# Replacements in a minibinder against a bacterial nuclear transport factor 2 family protein

Target sequence: MADDVLIGFDIYRVAGGKIAEHWDGLVEETAPNPSGRTQLDGRTQPDPAVDTESSRRLAVEFFEVVLIGQDYEAIPRYTNGEDFTQHAADIADGAQKMQAFLQKLKDDGSPLVYERIHRTVAQNDFVLTQSEGSIDGQRHSFCELWRVQEGRIVELWDAISPLPADAKMAHPHGAF

Starting binder, 67 residues: MKFKIKPYIHLLEDDEDGDLDIFFNGKVEDDDEDSPEKAVLLLLDNMTEEEIKEILDNLPNGEIKEL

Structure prediction before any mutation:
């Protein structure tokens, strides 16, 4: 590869003072997306005034209804419209742009298929979801970092990567 | 041993079992031995949970610090 910079999403569980689990998602760094955002810019500080469990519930409900259930018409109910801030490489800002992208993939017969959430990590207004699913029959790991504001999902970063050796493993990274 | 950590954001969450869940994102320089994931792994393997929380609580999000 000419450029070997990757974007990593990393999750650790520490038990008894030691790393008990580690999971990562790695994707290539891309040029800024159509709105000029990178995969890493945007808000970087959790807002301590925001309740973590409220944020987790909202993000998980959105995930289950919209992503697992493929009810893309529900997107406006959960999001802040044109002001939705998108960091995915190919999608511009705006909840309707995300909706159109997901719907087009489904209409073309190649939807993003989300199957189950394995874990979440949440603090205040940020919620990370780690999930498993498929694209065109190939198993994928999906990491999305969601930010919540005023009861709406307002910002999204992701790292979506194929799982290695699907024939050898039931899940990426063993026992999720 | 010194490590550079480049988290743009990190999340820290205590679960009900007393385990610490950590998320961070960042750039990974494709130097086989010095990736941020490997640097964090080496750091965590040599520290208690209290030490890990103290270090991560003192890192500003979006910055790199040498330890």
């Amino acid at each position: 590869m000419a450029d070997d910079v990757l974007i990593g999403f990393d999750i650790y569980r520490v038990a008894g003072g030691k790393i008990a689990e580690h999971w990562d998602g790695l994707v290539e760094e891309t040029a800024p997306n159509p709105s000029g955002r990178t995969q890493l810019d945007g808000r970087t500080q959790p807002d301590p005034a925001v309740d973590t469990e409220s944020s987790r519930r909202l993000a998980v409900e959105f995930f289950e209804v919209v992503l697992i259930g493929q009810d893309y018409e529900a997107i406006p109910r959960y999001t802040n419209g044109e002001d939705f801030t998108q960091h995915a490489a190919d999608i511009a800002d705006g909840a309707q742009k995300m909706q159109a992208f997901l719907q087009k993939l489904k209409d073309d017969g190649s939807p993003l298929v989300y199957e189950r959430i394995h874990r979440t990590v949440a603090q205040n207004d940020f919620v990370l979801t780690q999930s498993e699913g498929s694209i065109d029959g190939q198993r994928h790991s999906f990491c999305e970092l969601w930010r919540v504001q005023e009861g709406r999902i307002v910002e999204l970063w992701d790292a979506i990567s194929p799982l290695p050796a699907d024939a050898k493993m039931a899940h990426p990274h063993g026992a999720f | 041993m010194k490590f550079k950590i480049k988290p743009y954001i990190h999340l820290l969450e205590d679960d009900e079992d007393g385990d610490l869940d950590i998320f961070f994102n960042g750039k990974v320089e494709d130097d086989d031995e010095d990736s941020p994931e490997k640097a964090v792994l080496l750091l965590l393997d040599n520290m208690t949970e209290e030490e890990i929380k103290e270090i991560l609580d003192n890192l500003p999000n979006g910055e790199i610090k040498e330890l």

The site on this nuclear transport factor 2 family protein centres on a strand running from Val5 to Ala15. Binder strand 2 pairs with it through backbone hydrogen bonds. Binder strand 1 covers a largely nonpolar patch around target Val121, Phe126 and Leu145, while helix 1 lies over target Tyr12, Ile19 and His22.

All structures and outcomes here are predictions, with no measured affinity behind them. Each mutant is built from and compared with the reference, the best design so far.

## 1. Glu37→Tyr

This mutant ranks far worse than the starting design. In helix 1, Glu37 rests against target His22 and hydrogen-bonds through its backbone to target Tyr12, but lies near the acidic target residues Asp10 and Asp24. Removing its charge might relieve repulsion, yet no reliable complex emerges, leaving the loss unexplained.

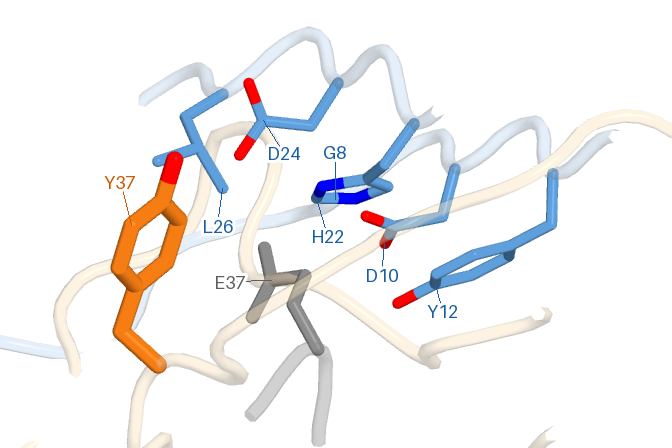
Glu37→Tyr overlaid on the reference pose, with the old side chain gray, the new one orange, and target residues including Asp10, Tyr12, His22 and Asp24 blue. In every panel, a dashed line is a polar contact in that particular model; the text goes by what most predictions agree on, which may be fewer bonds.

## 2. Leu11→Asn

The replacement is predicted to be strongly deleterious. Leu11, on strand 1, sits against target Val121, Gln123 and Phe126, and the mutant cannot be placed with confidence. A polar amide is probably a poor substitute for leucine on this greasy surface.

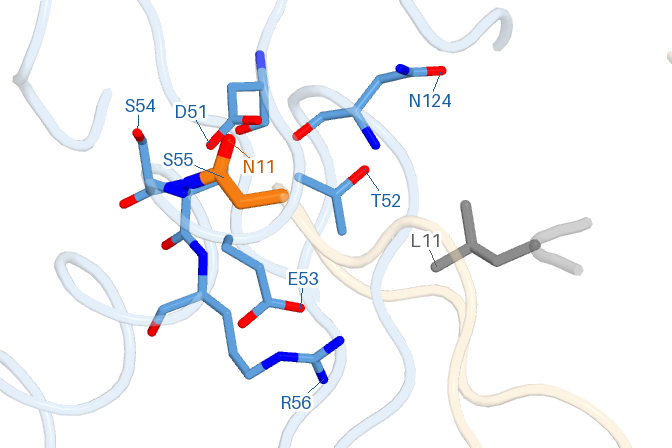
Leu11→Asn overlaid on the reference pose, with target Asp51 through Arg56 and Asn124.

## 3. Phe23→Leu/Gly26→Pro/Glu37→Lys

Together these are expected to reduce affinity sharply. In the reference, Phe23 on strand 2 contacts target Phe9, Val121, Leu128 and Leu145, and Gly26 pairs with the backbone of target Gly8. Leucine offers less surface, proline lacks the amide hydrogen used in strand pairing, and lysine reverses a charge on helix 1. The mutant has no dependable pose, and any of them could be responsible.

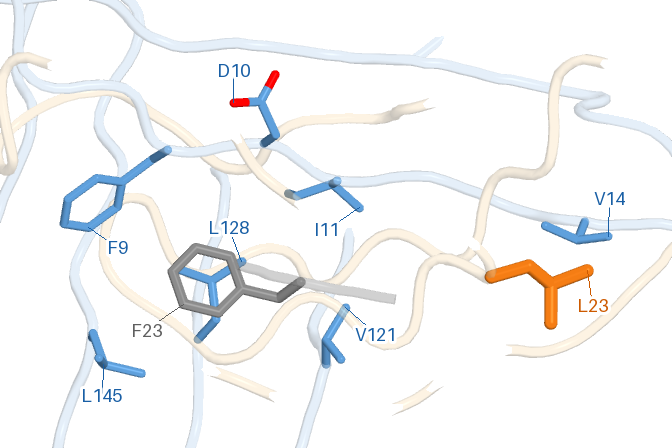
Phe23→Leu overlaid on the reference pose, with target Phe9, Val121, Leu128 and Leu145.

## 4. Tyr8→Phe/Glu13→Asp

This strand 1 pair is predicted to be neutral, so the reference stays. Phe8 gives up the tyrosine's contact with target Leu40 and only grazes target Thr44. Asp13 keeps the salt bridge to target Arg56 and the hydrogen bond to the backbone of target Ala122, while avoiding the like charge of target Glu53. Small gains and losses may cancel.

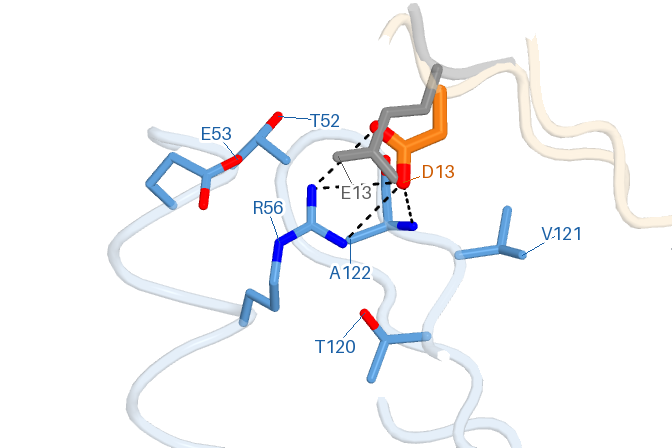
Glu13→Asp with target Glu53, Arg56, Val121 and Ala122.

## 5. Leu12→Phe/Leu20→Arg/Phe23→His

The mutant ranks far worse, with no trustworthy placement. Binder Leu12 and Leu20 use their backbones to bond to target Gln123 and Val14, respectively, whereas Phe23 engages through its side chain. Putting polar histidine into that hydrophobic cluster is a plausible cost, though it is not isolated here.

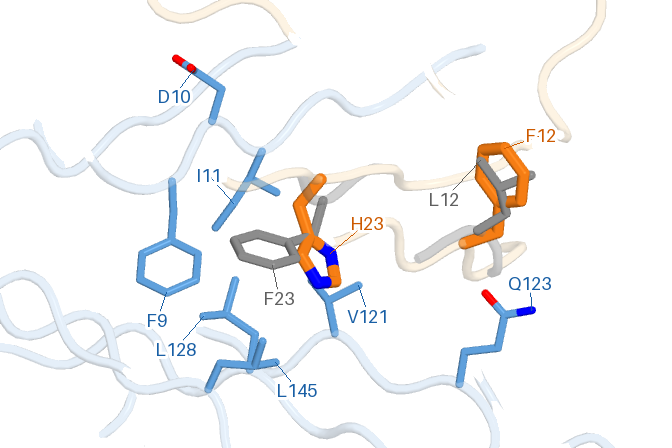
Phe23→His and Leu12→Phe with target Phe9, Val121, Gln123, Leu128 and Leu145.

## 6. Asp19→Ile/Asn61→Tyr

These replacements are predicted to destabilize the complex. On strand 2, Ile19 still touches target Arg13 but loses the salt bridge to it and the contact with target Ala15. On helix 2, Tyr61 loses the asparagine's hydrogen bond to the backbone of target Thr44 and finds no steady partner. Binder Asp21 takes over the salt bridge, apparently without making up the difference.

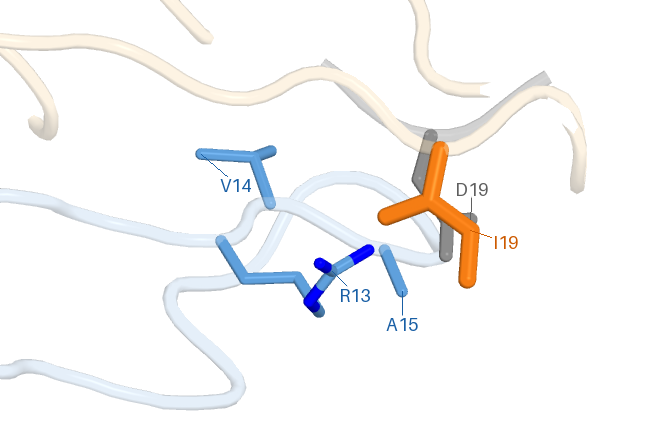
Asp19→Ile with target Arg13, Val14 and Ala15.

## 7. Leu12→Tyr/Gly26→Tyr

This pair is expected to enhance affinity and becomes the reference. Binder Tyr12 retains the backbone hydrogen bond to target Gln123. Tyr26 preserves strand pairing with target Gly8, and adds packing against target Gly8 and Asp10 plus a hydrogen bond to that aspartate, which binder Phe24 stops touching. A ring and hydroxyl where glycine offers no side chain seem the likelier source of the gain, although neither replacement is tested alone.

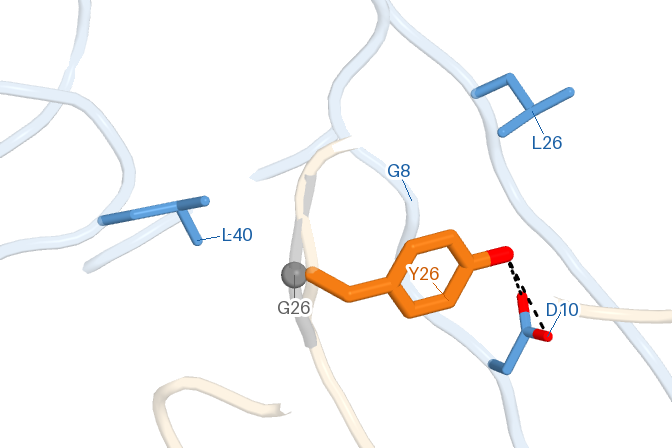
Gly26→Tyr with target Gly8, Asp10, Leu26 and Leu40.

## 8. His10→Glu/Leu44→Ile/Asn61→Ser

A large reduction in affinity is expected. In the reference, His10 on strand 1 only brushes target Gln45, Pro46 and Gln123, Leu44 covers target Tyr12 and Ile19, and Asn61 meets target Thr44. Beta-branched isoleucine may suit helix 1 less well than leucine, but the mutant's pose is too uncertain to identify a cause.

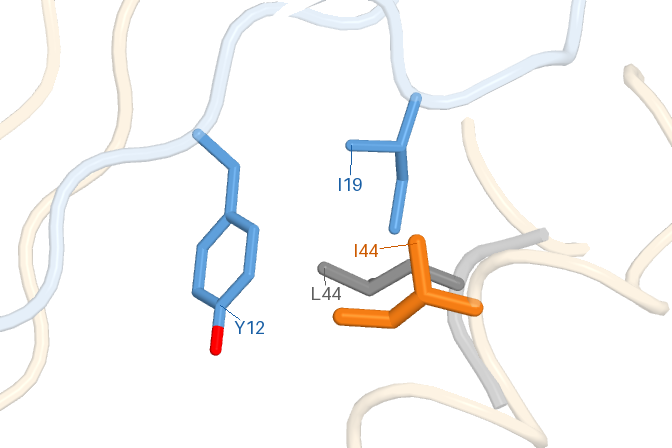
Leu44→Ile overlaid on the reference pose, with target Tyr12 and Ile19.

## 9. His10→Ala

Alanine ranks better and is carried forward. Like histidine, it only skims target Pro46 and Gln123, and it no longer reaches target Gln45. Elsewhere, binder Pro36 gains contact with target Asp10, while binder Ile9 and Asn61 lose some packing. The gain belongs to this replacement, but the contacts do not explain it.

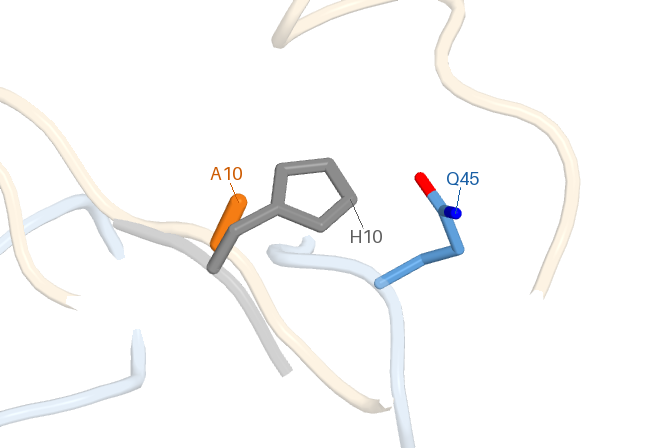
His10→Ala with target Gln45.

## 10. Leu11→Asn/Ile22→Leu

The combination is predicted to be deleterious. Asn11 stays against target Gln123 and Phe126 and adds a hydrogen bond to the glutamine. Leu22 keeps strand 2 paired with target Tyr12 and also packs against it, while binder Asn25 and Val28 lose packing on target Leu40 and Leu6, respectively. In light of mutant 2, the new hydrogen bond probably fails to repay the loss of leucine's nonpolar surface.

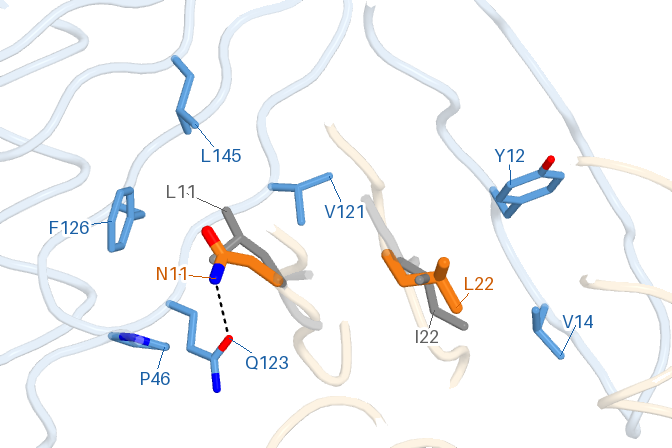
Leu11→Asn and Ile22→Leu with target Tyr12, Val14, Gln123 and Phe126.

## 11. Tyr8→Ala/Glu49→Asp

This mutant ranks worse. Ala8 still reaches target Leu40, and position 49 in helix 2 remains marginal beside target Val14. Farther away, binder Glu37 loses its hydrogen bond and packing with target Tyr12, and binder Asp30 and Glu37 approach the like charges of target Asp4 and Asp24. The cost may lie in these indirect shifts.

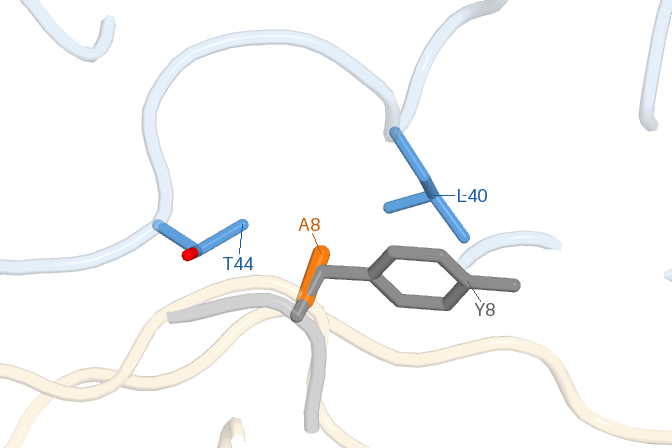
Tyr8→Ala with target Leu40 and Thr44.

## 12. Asp21→Trp/Val28→Ile/Glu37→Tyr

The set is predicted to stabilize the complex, and all three enter the reference. On strand 2, Asp21 touches only target Val121, whereas Trp21 spreads across target Ile11, Arg13, Trp23, Arg119 and Val121. Its broad indole suits both nonpolar residues and the flanks of arginines. Ile28 keeps the backbone bond to target Leu6 but loses packing there. Tyr37 keeps its backbone bond to target Tyr12 and its contact with target His22, shifting its other packing from target Tyr12 to Ile19.

Trp21 is the most plausible contributor, though not isolated. Glu37→Tyr alone ranks far worse in mutant 1, so its effect may depend on context or be outweighed here.

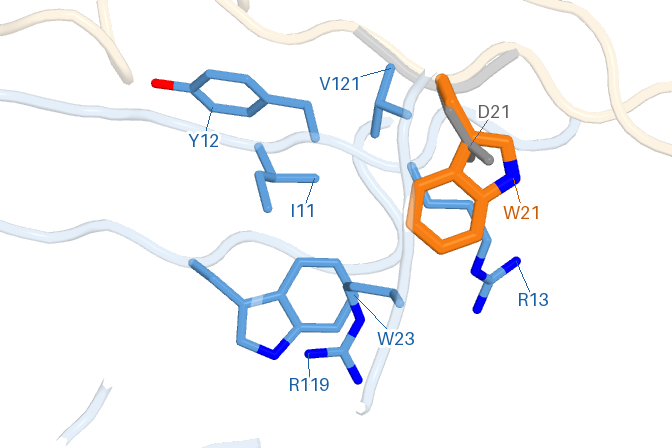
Asp21→Trp with target Ile11, Arg13, Trp23, Arg119 and Val121.

## 13. Lys27→Glu/Lys65→Val

Affinity is expected to stay about the same, and neither replacement is kept. On strand 2, Glu27 turns a salt bridge with target Glu29 into a like-charge encounter and leaves target Leu40, yet still lies against target Val5 and Ile7. Loop position 65 has no lasting target contact either way. New links from binder Ser35 to target Asp24 and binder Asp45 to target Lys18 may compensate.

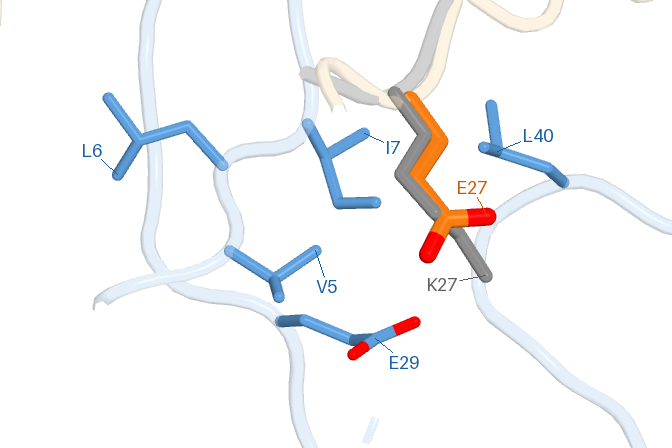
Lys27→Glu with target Val5, Ile7, Glu29 and Leu40.

## 14. Asp31→Glu/Leu41→Phe

The mutant ranks about level with the reference, which is retained. Loop position 31 makes no persistent contact with either acid in place. In helix 1, Leu41 rests on target Ile19, which Phe41 hardly reaches, so the larger ring appears to add nothing.

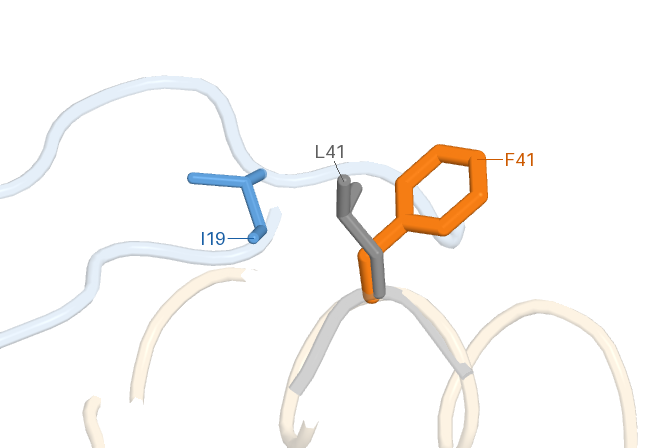
Leu41→Phe with target Ile19.

## 15. Ile9→Phe/Leu11→Gln

These strand 1 replacements are expected to reduce affinity. Phe9 holds on to target Thr44 and Leu145 but loses target Phe126. Gln11 keeps leucine's neighbours, target Gln123 and Phe126, while bringing a polar group to them. Poorer hydrophobic cover of that phenylalanine is a reasonable inference.

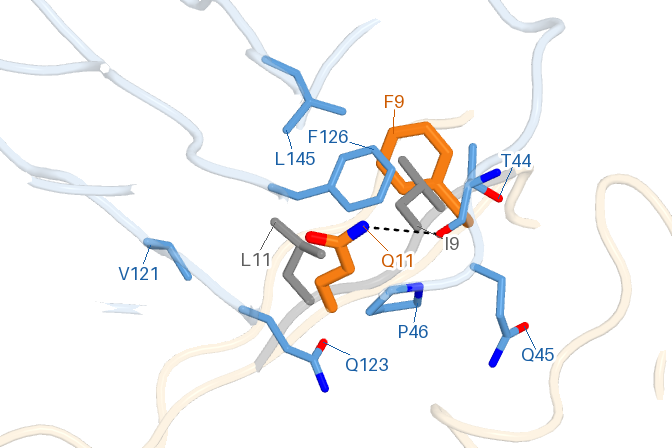
Leu11→Gln and Ile9→Phe with target Thr44, Gln123, Phe126 and Leu145.

## 16. Leu11→Trp/Leu20→Trp

The pair is predicted to destabilize the complex severely. Trp11 extends beyond leucine's contacts to target Val121, Ala122, Leu128 and Leu145, and Trp20 adds packing to its backbone bond with target Val14. However, binder Ile9, Tyr12 and Glu13 lose packing against target Phe126, Gln123 and Val121, respectively. The bulk at position 11 may displace its strand 1 neighbours, though Trp20 could share the blame.

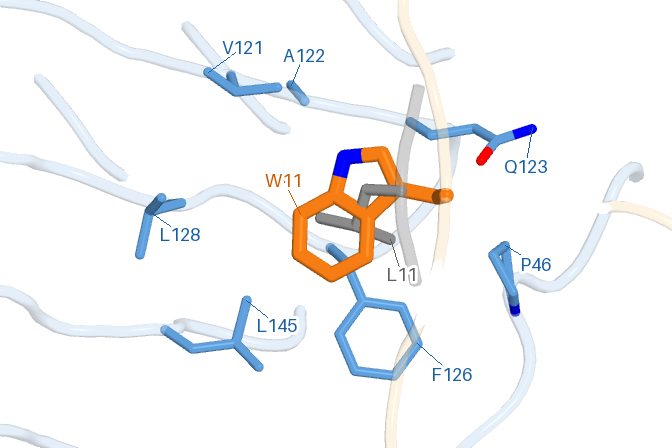
Leu11→Trp with target Val121, Gln123, Phe126, Leu128 and Leu145.

## The best design

Final sequence: MKFKIKPYIALYEDDEDGDLWIFFNYKIEDDDEDSPYKAVLLLLDNMTEEEIKEILDNLPNGEIKEL

This is mutant 12, which ranks far better than the start and has a confidently predicted interface. It carries His10→Ala/Leu12→Tyr/Asp21→Trp/Gly26→Tyr/Val28→Ile/Glu37→Tyr.

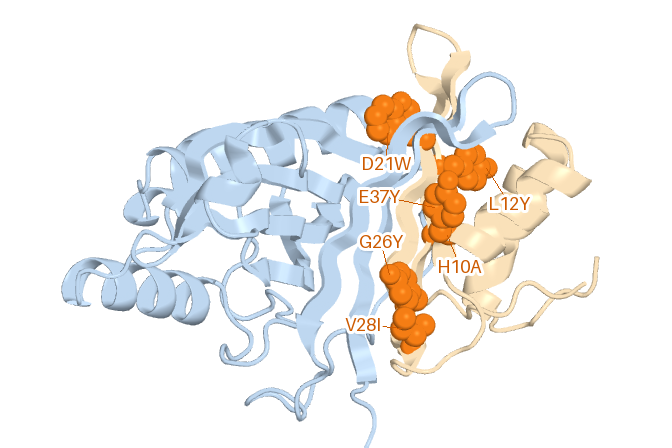
The final complex, with the target pale blue, the binder pale orange and the side chains that differ from the start as orange spheres.

## What this target wants from a binder

The predictions favor a strand paired backbone to backbone with target Leu6 through Val14 and furnished with aromatic side chains. Binder Phe23 covers the hydrophobic cluster around target Phe9, Trp21 reaches target Ile11, Trp23 and nearby arginines, and Tyr26 hydrogen-bonds to target Asp10. Support for each comes from combined replacements.

On binder strand 1, they favor medium-sized aliphatic residues at 9 and 11 against target Phex126, and alanine over histidine at 10. The best design also keeps acids at 13 and 19 facing target Arg56 and Arg13, and leucines at 41 and 44 over target Ile19. The salt bridge from binder Lys27 appears more dispensable, and tyrosine at 37 fares well only in combination.

The predictions argue against polar or very bulky residues at binder position 11 and, less directly, against replacing Phe23 with leucine or histidine or putting proline in the pairing strand. They favor added bulk where it reaches uncovered target surface without dislodging its neighbours.